The target is a DUF4160 domain-containing protein from Pseudomonadota, possibly a single domain of it.

Target sequence: MPAILTLNGLKVVIYPADHRPAHVHVQGAGFEIVFDLNCPDGPLDVRNIKGNVSNASIRRVAKLIVPSLSTLCGAWRDIHGNYK

Starting minibinder, 94 residues: SLSLKELAALTKKYMKAGDYVKMAIAALEYMKAALAEGKIDEIAEDGDSENGLSKKTLKEIFKILEKRKKNASSSEKRLYNRALGAMKVFLEDD

All structures and binding outcomes here were estimated computationally, and none has been measured.

## Design 1: Lys88Leu

Lys88, on the binder's helix 4, lay against target Asn55 and Ile58. With Lys88Leu, predicted binding got far worse, so the starting design remained the parent, the best so far and the basis for the next substitution. The variant could not be placed reliably on the target. Leucine may lack the reach and polar tip that suit lysine to this partly polar surface.

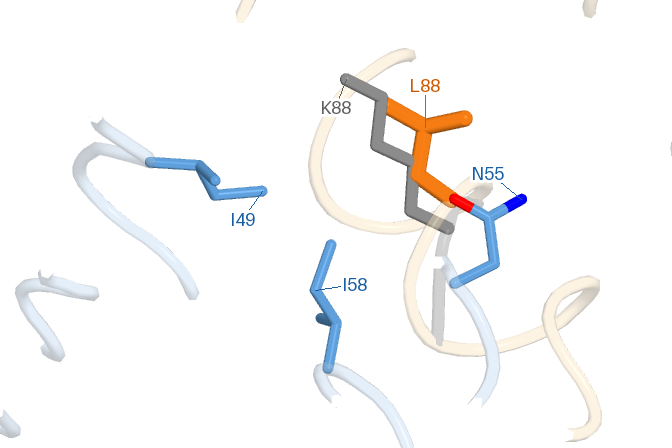
Lys88Leu overlaid on the parent's pose, with the old side chain gray, the new one orange, and target Ile49, Asn55 and Ile58 blue. Here and below, any dashes link polar atoms that lie close in one sampled model; the discussion ignores those that don't recur across predictions.

## Design 2: Glu92Asp

Glu92, in the binder's C-terminal loop, only grazed target Asn55. Relative to the parent, modelled binding improved greatly, and Glu92Asp was carried forward.

Asp92 formed a salt bridge with target Arg59, and the backbone of binder Leu91 gained a hydrogen bond to the same arginine. Meanwhile, binder Ile40 lost its backbone hydrogen bond to Arg59, and Asp41 its salt bridge there. Aspartate keeps glutamate's charge on a shorter side chain, so the benefit probably came from better placement of that charge.

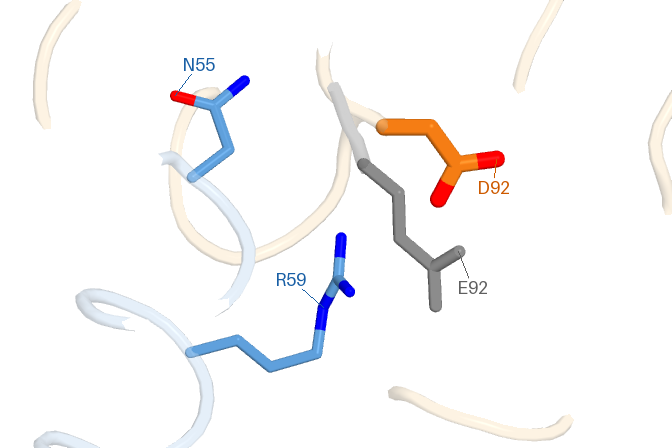
Glu92Asp with target Asn55 and Arg59.

## Design 3: Phe90Trp

Phe90, on binder helix 4, hydrogen-bonded to target Arg59 through its backbone. The prediction was that Phe90Trp weakened binding severely. No dependable complex emerged. Tryptophan has the same backbone, so that contact alone does not explain the loss, though a larger ring might disturb the end of the helix.

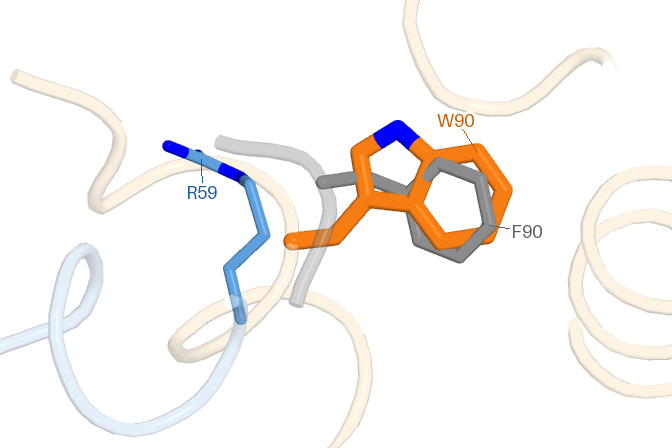
Phe90Trp overlaid on the parent's pose, beside target Arg59.

## Design 4: Asp41Ala/Gly85Leu/Asp92Glu

The binder's loop residues Asp41 and Asp92 formed salt bridges with target Lys63 and Arg59, respectively, while Gly85 on helix 4 brushed target Val46 and Ile49. The computed outcome was a large loss of binding, with no trustworthy pose. Undoing Glu92Asp probably contributed, but removing a charge at 41 or adding bulk at 85 could also have hurt.

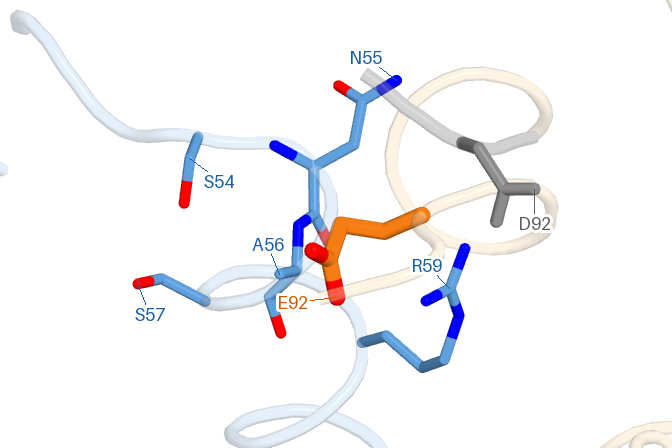
Asp92Glu overlaid on the parent's pose, near target Asn55, Ala56 and Arg59.

## Design 5: Lys88Leu/Phe90Met/Leu91Val

Binder Lys88 rested on target Asn55 and Ile58. The backbones of Phe90 and Leu91 hydrogen-bonded to target Arg59, and that of Leu91 also to Asn55. This variant was predicted to be a far worse binder than the parent, and its position on the target was uncertain. Lys88Leu had been damaging alone and might account for the result.

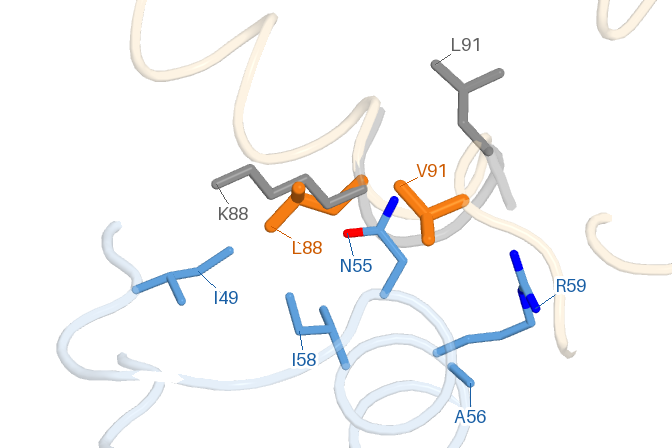
Lys88Leu and Leu91Val overlaid on the parent's pose, near target Asn55, Ile58 and Arg59.

## Design 6: Leu28Gly/Leu91Tyr

Leu28, on binder helix 2, just reached target Asp45, while the Leu91 backbone bonded to target Asn55 and Arg59. With this pair, expected binding got much worse. The model offered no convincing arrangement. Glycine may have loosened the helix, or tyrosine may have crowded the loop.

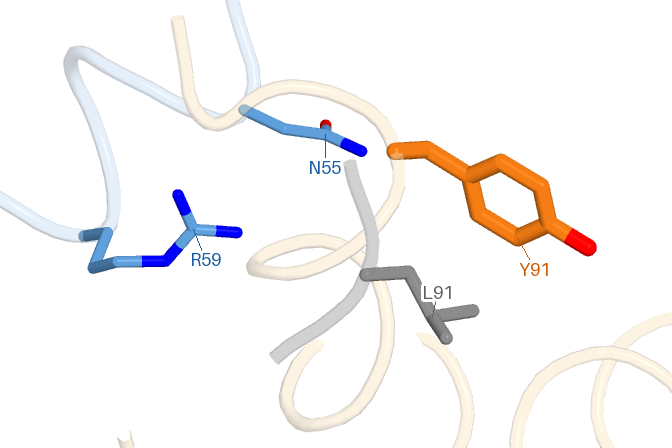
Leu91Tyr overlaid on the parent's pose, with target Asn55 and Arg59.

## Design 7: Phe90Met

Binder Phe90, with its backbone hydrogen bond to target Arg59, was again changed alone. Against the parent, predicted binding deteriorated sharply, leaving no reliable contacts to inspect. The ring may have supported local packing in this particular parent, but its contact with the target offers no explanation.

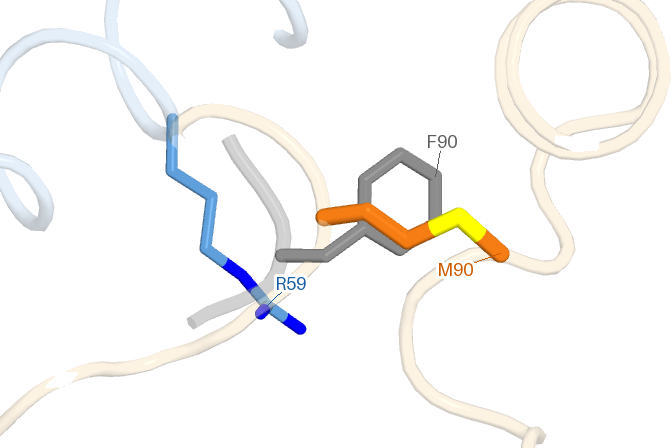
Phe90Met with target Arg59.

## Design 8: Ile40Val/Val89Arg/Asp93Val

The binder's loop residue Ile40 leaned on target Arg59 and Lys63. Val89 sat against target Arg59 and Ala62, with a backbone hydrogen bond to the arginine. Asp93 touched target Ser54 and Asn55 and bonded to the backbone of Asn55 and Ala56.

The calculation suggested that these substitutions greatly weakened binding. No credible bound structure resulted. Arginine at 89 could repel target Arg59, and a valine side chain at 93 cannot accept hydrogen bonds, although neither effect was isolated.

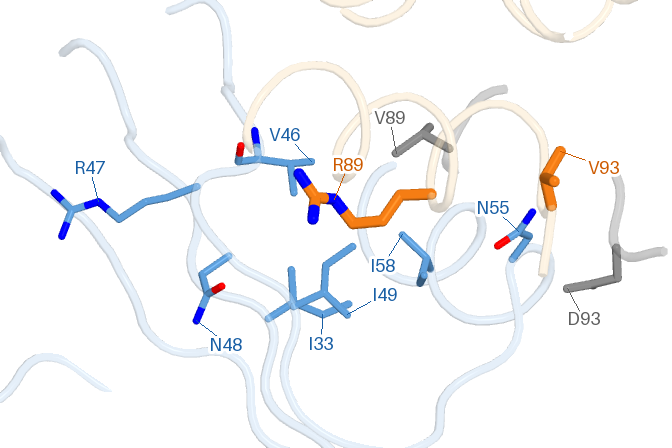
Val89Arg and Asp93Val overlaid on the parent's pose, near target Val46, Ile49, Asn55 and Ile58.

## Design 9: Leu28Arg/Leu91Ile

Binder Leu28 had only marginal contact with target Asp45, and Leu91 engaged target Asn55 and Arg59 through its backbone. The predicted outcome for binding was an improvement, and this design became the parent.

Arg28 formed a salt bridge with target Asp45, while Ile91 kept the backbone bonds and binder Asp93 gained a hydrogen bond to target Asn55. Binder Lys32 lost its own bridge to Asp45, and Leu35 eased away from target Ala62 and Val66. The new charge pair is a plausible cause, but neither substitution was tried alone.

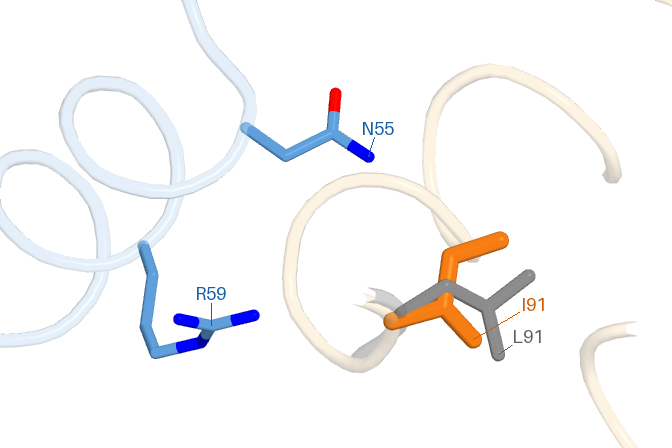
Leu91Ile with target Asn55 and Arg59.

## Design 10: Ala86Ile/Ile91Trp

Ala86, on binder helix 4, skimmed target Val46, and the Ile91 backbone bonded to target Asn55 and Arg59. The variant was modelled as a worse binder than the parent.

Ile86 now pressed against Val46, binder Leu35 returned to target Ala62 and Val66, and Ile40 regained its backbone bond to target Arg59. However, Trp91 made only glancing contacts, and binder Asp92 lost its salt bridge. The bulky ring may have displaced the loop, costing more than the added packing repaid.

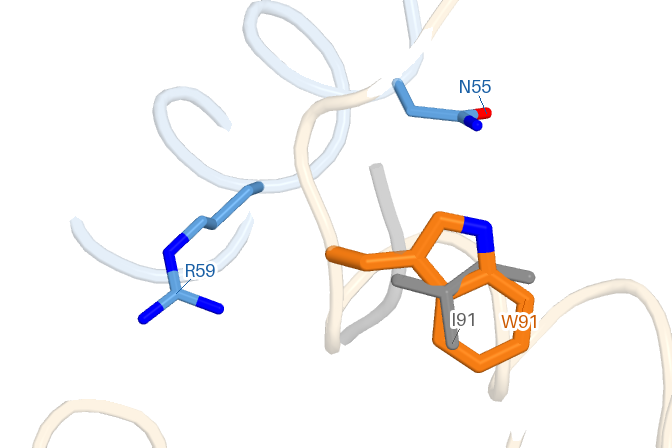
Ile91Trp with target Asn55 and Arg59.

## Design 11: Arg82Asp

Arg82, on binder helix 4, met the target's strands, forming salt bridges with Asp36 and Asp45, hydrogen-bonding to the Val46 backbone and lying against Arg47. With Arg82Asp, computed binding got far worse, and the complex was no longer well defined. Reversing the charge probably turned attraction to this acidic patch into repulsion.

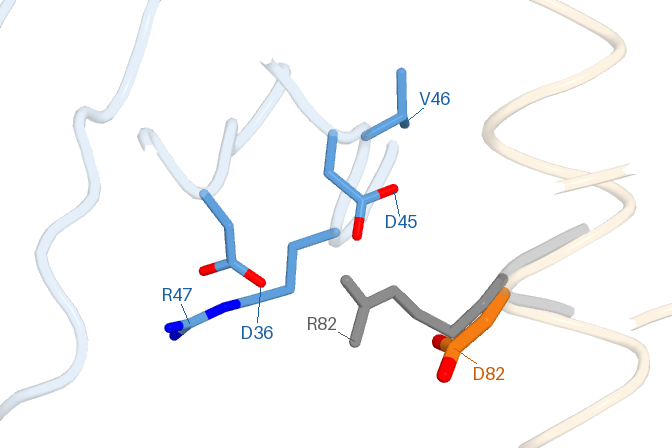
Arg82Asp overlaid on the parent's pose, with target Asp36, Asp45, Val46 and Arg47.

## Design 12: Arg28Tyr/Ala36Val

On binder helix 2, Arg28 paired with target Asp45, and Ala36 lightly touched target Pro43. Relative to the parent, predicted binding deteriorated greatly. The variant's placement was unreliable. Tyrosine cannot supply the salt bridge, and branched valine suits helices less well than alanine, so either could be responsible.

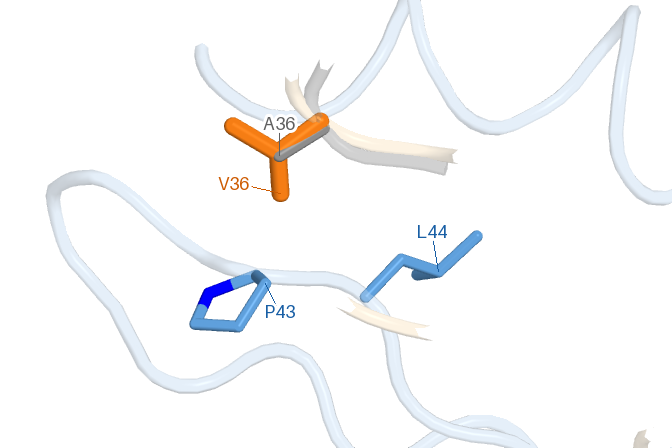
Ala36Val overlaid on the parent's pose, beside target Pro43 and Leu44.

## Design 13: Ala86Gln/Asp93Gly

Binder Ala86 scarcely met target Val46, whereas Asp93 lay against target Asn55 and hydrogen-bonded to it, including its backbone. The prediction was that the pair weakened binding by a large margin.

Gln86 bonded to the Val46 backbone, binder Leu35 settled against target Leu44 and Val66, and Ile40 regained its backbone bond to target Arg59. But Gly93 hardly touched Asn55, and binder Ile91 lost its bond to Arg59. Trading a carboxylate for flexible glycine may have unfastened the loop, outweighing the new contacts.

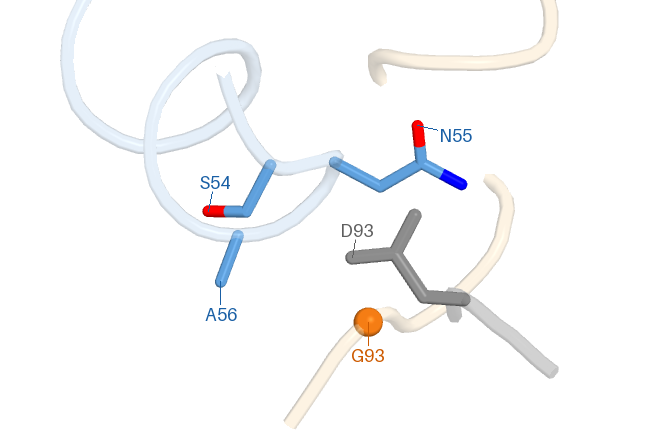
Asp93Gly with target Ser54, Asn55 and Ala56.

## Design 14: Arg82Tyr/Phe90Tyr/Asp93Glu

In the parent, Arg82 bridged target Asp36 and Asp45, Phe90 now only brushed target Arg59, and Asp93 bonded to target Asn55. The modelled outcome was a heavy loss of binding, without a dependable pose. Losing the positive charge at 82 is a likely contributor, though the added hydroxyl at 90 and longer acid at 93 cannot be excluded.

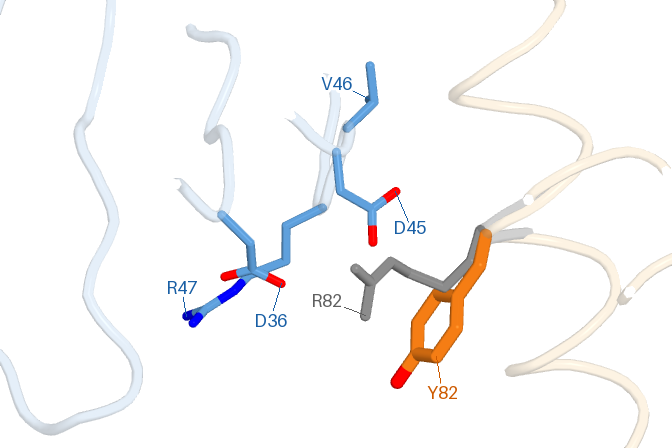
Arg82Tyr overlaid on the parent's pose, with target Asp36, Asp45, Val46 and Arg47.

## Design 15: Asp93Leu

Binder Asp93 hydrogen-bonded to Asn55 at the start of a target helix. The Asp93Leu variant was expected to be a far worse binder than the parent. No clear binding mode was found. Backbone NH groups exposed at the start of a helix favor acceptors such as aspartate. Leucine is similar in shape but nonpolar, so this single substitution suggests that the carboxylate mattered.

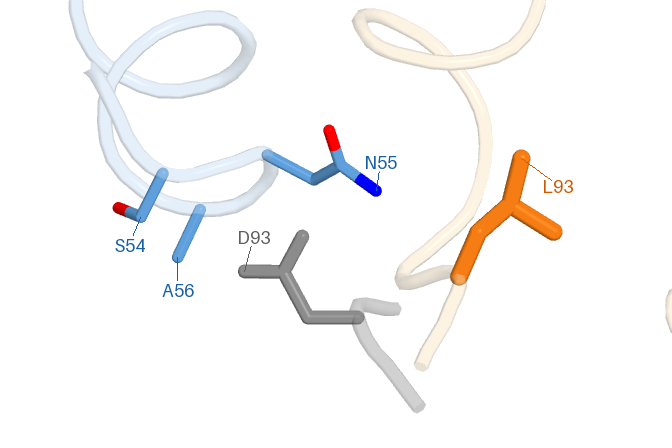
Asp93Leu with target Ser54, Asn55 and Ala56.

## Design 16: Leu35Ala/Phe90His

Leu35, on binder helix 2, made faint contact with target Leu44, Ala62 and Val66, as Phe90 did with target Arg59. With both replaced, predicted binding got much worse, and the pose became uncertain. Such light contacts do not explain the loss, although both substitutions might weaken the binder's own hydrophobic packing.

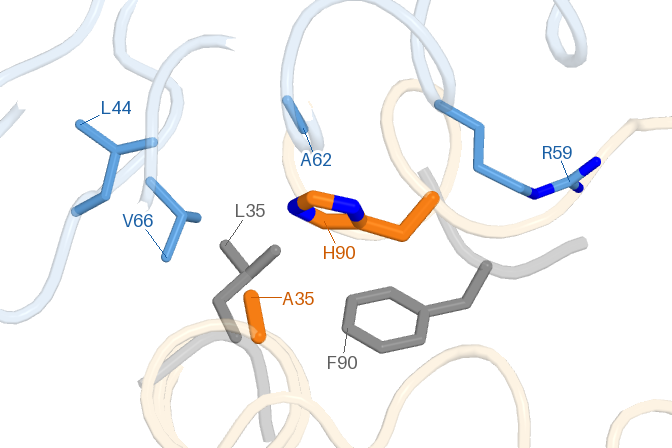
Leu35Ala/Phe90His overlaid on the parent's pose, with target Leu44, Arg59, Ala62 and Val66.

## Design 17: Ile40Val/Phe90Met/Ile91Leu

Binder Ile40 rested on target Arg59 and Lys63, Phe90 grazed Arg59, and the Ile91 backbone bonded to target Asn55 and Arg59. Relative to the parent, computed binding improved, and all three substitutions were kept.

Val40 and Met90 made the same contacts as their predecessors, and Leu91 kept the bond to Arg59 but not Asn55. Binder Leu35 now nestled against target Leu44, Ala62 and Val66, while Asp92 lost its salt bridge and Asp93 a hydrogen bond to Asn55. Better coverage of the nonpolar patch may explain the gain, but no single substitution can be credited. Phe90Met had been harmful alone in design 7, which differed from this design only at positions 28 and 40, so its effect seems to depend on context.

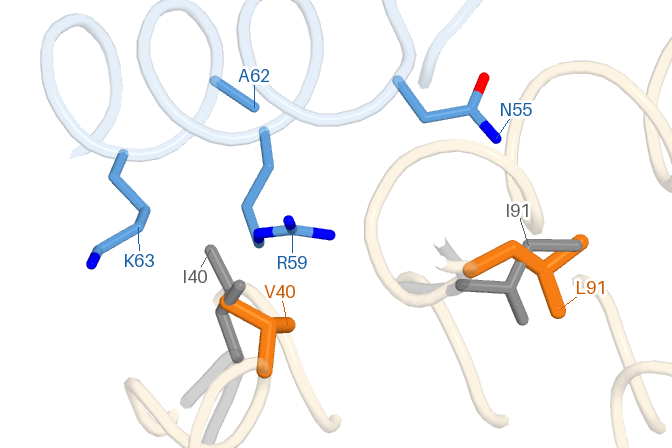
Ile40Val and Ile91Leu with target Asn55, Arg59, Ala62 and Lys63.

## The resulting binder

Design 17 was the best overall, with a confidently modelled interface and far better predicted binding than the start. Its net change was Leu28Arg/Ile40Val/Phe90Met/Glu92Asp.

Final sequence: SLSLKELAALTKKYMKAGDYVKMAIAAREYMKAALAEGKVDEIAEDGDSENGLSKKTLKEIFKILEKRKKNASSSEKRLYNRALGAMKVMLDDD

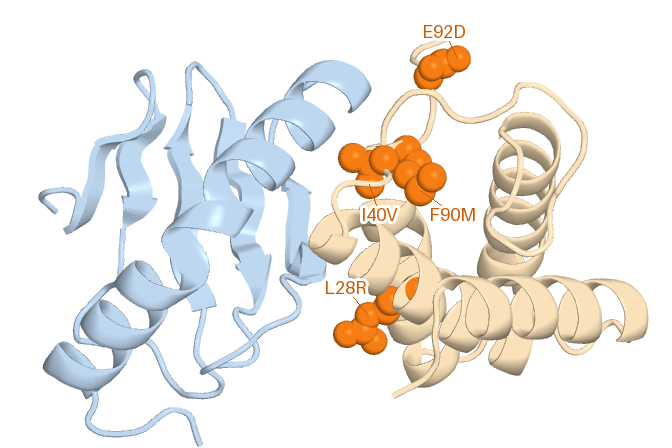
The whole final complex, with the target pale blue, the binder pale orange and side chains that differ from the start as orange spheres.

## What this target wants

The predictions favor positive charge facing the target's acidic strands: binder Arg82 against Asp36 and Asp45, and probably Arg28 against Asp45. The best design also placed nonpolar Leu35 on target Leu44, Ala62 and Val66, and Val89 on target Arg59 and Ala62. Binder Val40 lay along target Arg59 and Lys63, while Asp41 paired with their charges. Of these positions, only 82 was varied alone.

Around target Asn55 and Arg59, the predictions favor lysine over leucine at binder position 88, leucine or isoleucine at 91, and aspartate at both 92 and 93. Asp93 appears to cap the target helix. Asp92 was preferred to glutamate, although in the final model it held Asn55 through its backbone and no longer bridged to Arg59.

They argue against reversing the charge at 82, removing the carboxylate at 93, or placing tryptophan at 90, and less directly against aromatic residues at 91. At 90, they support phenylalanine, or methionine only alongside the final design's other residues.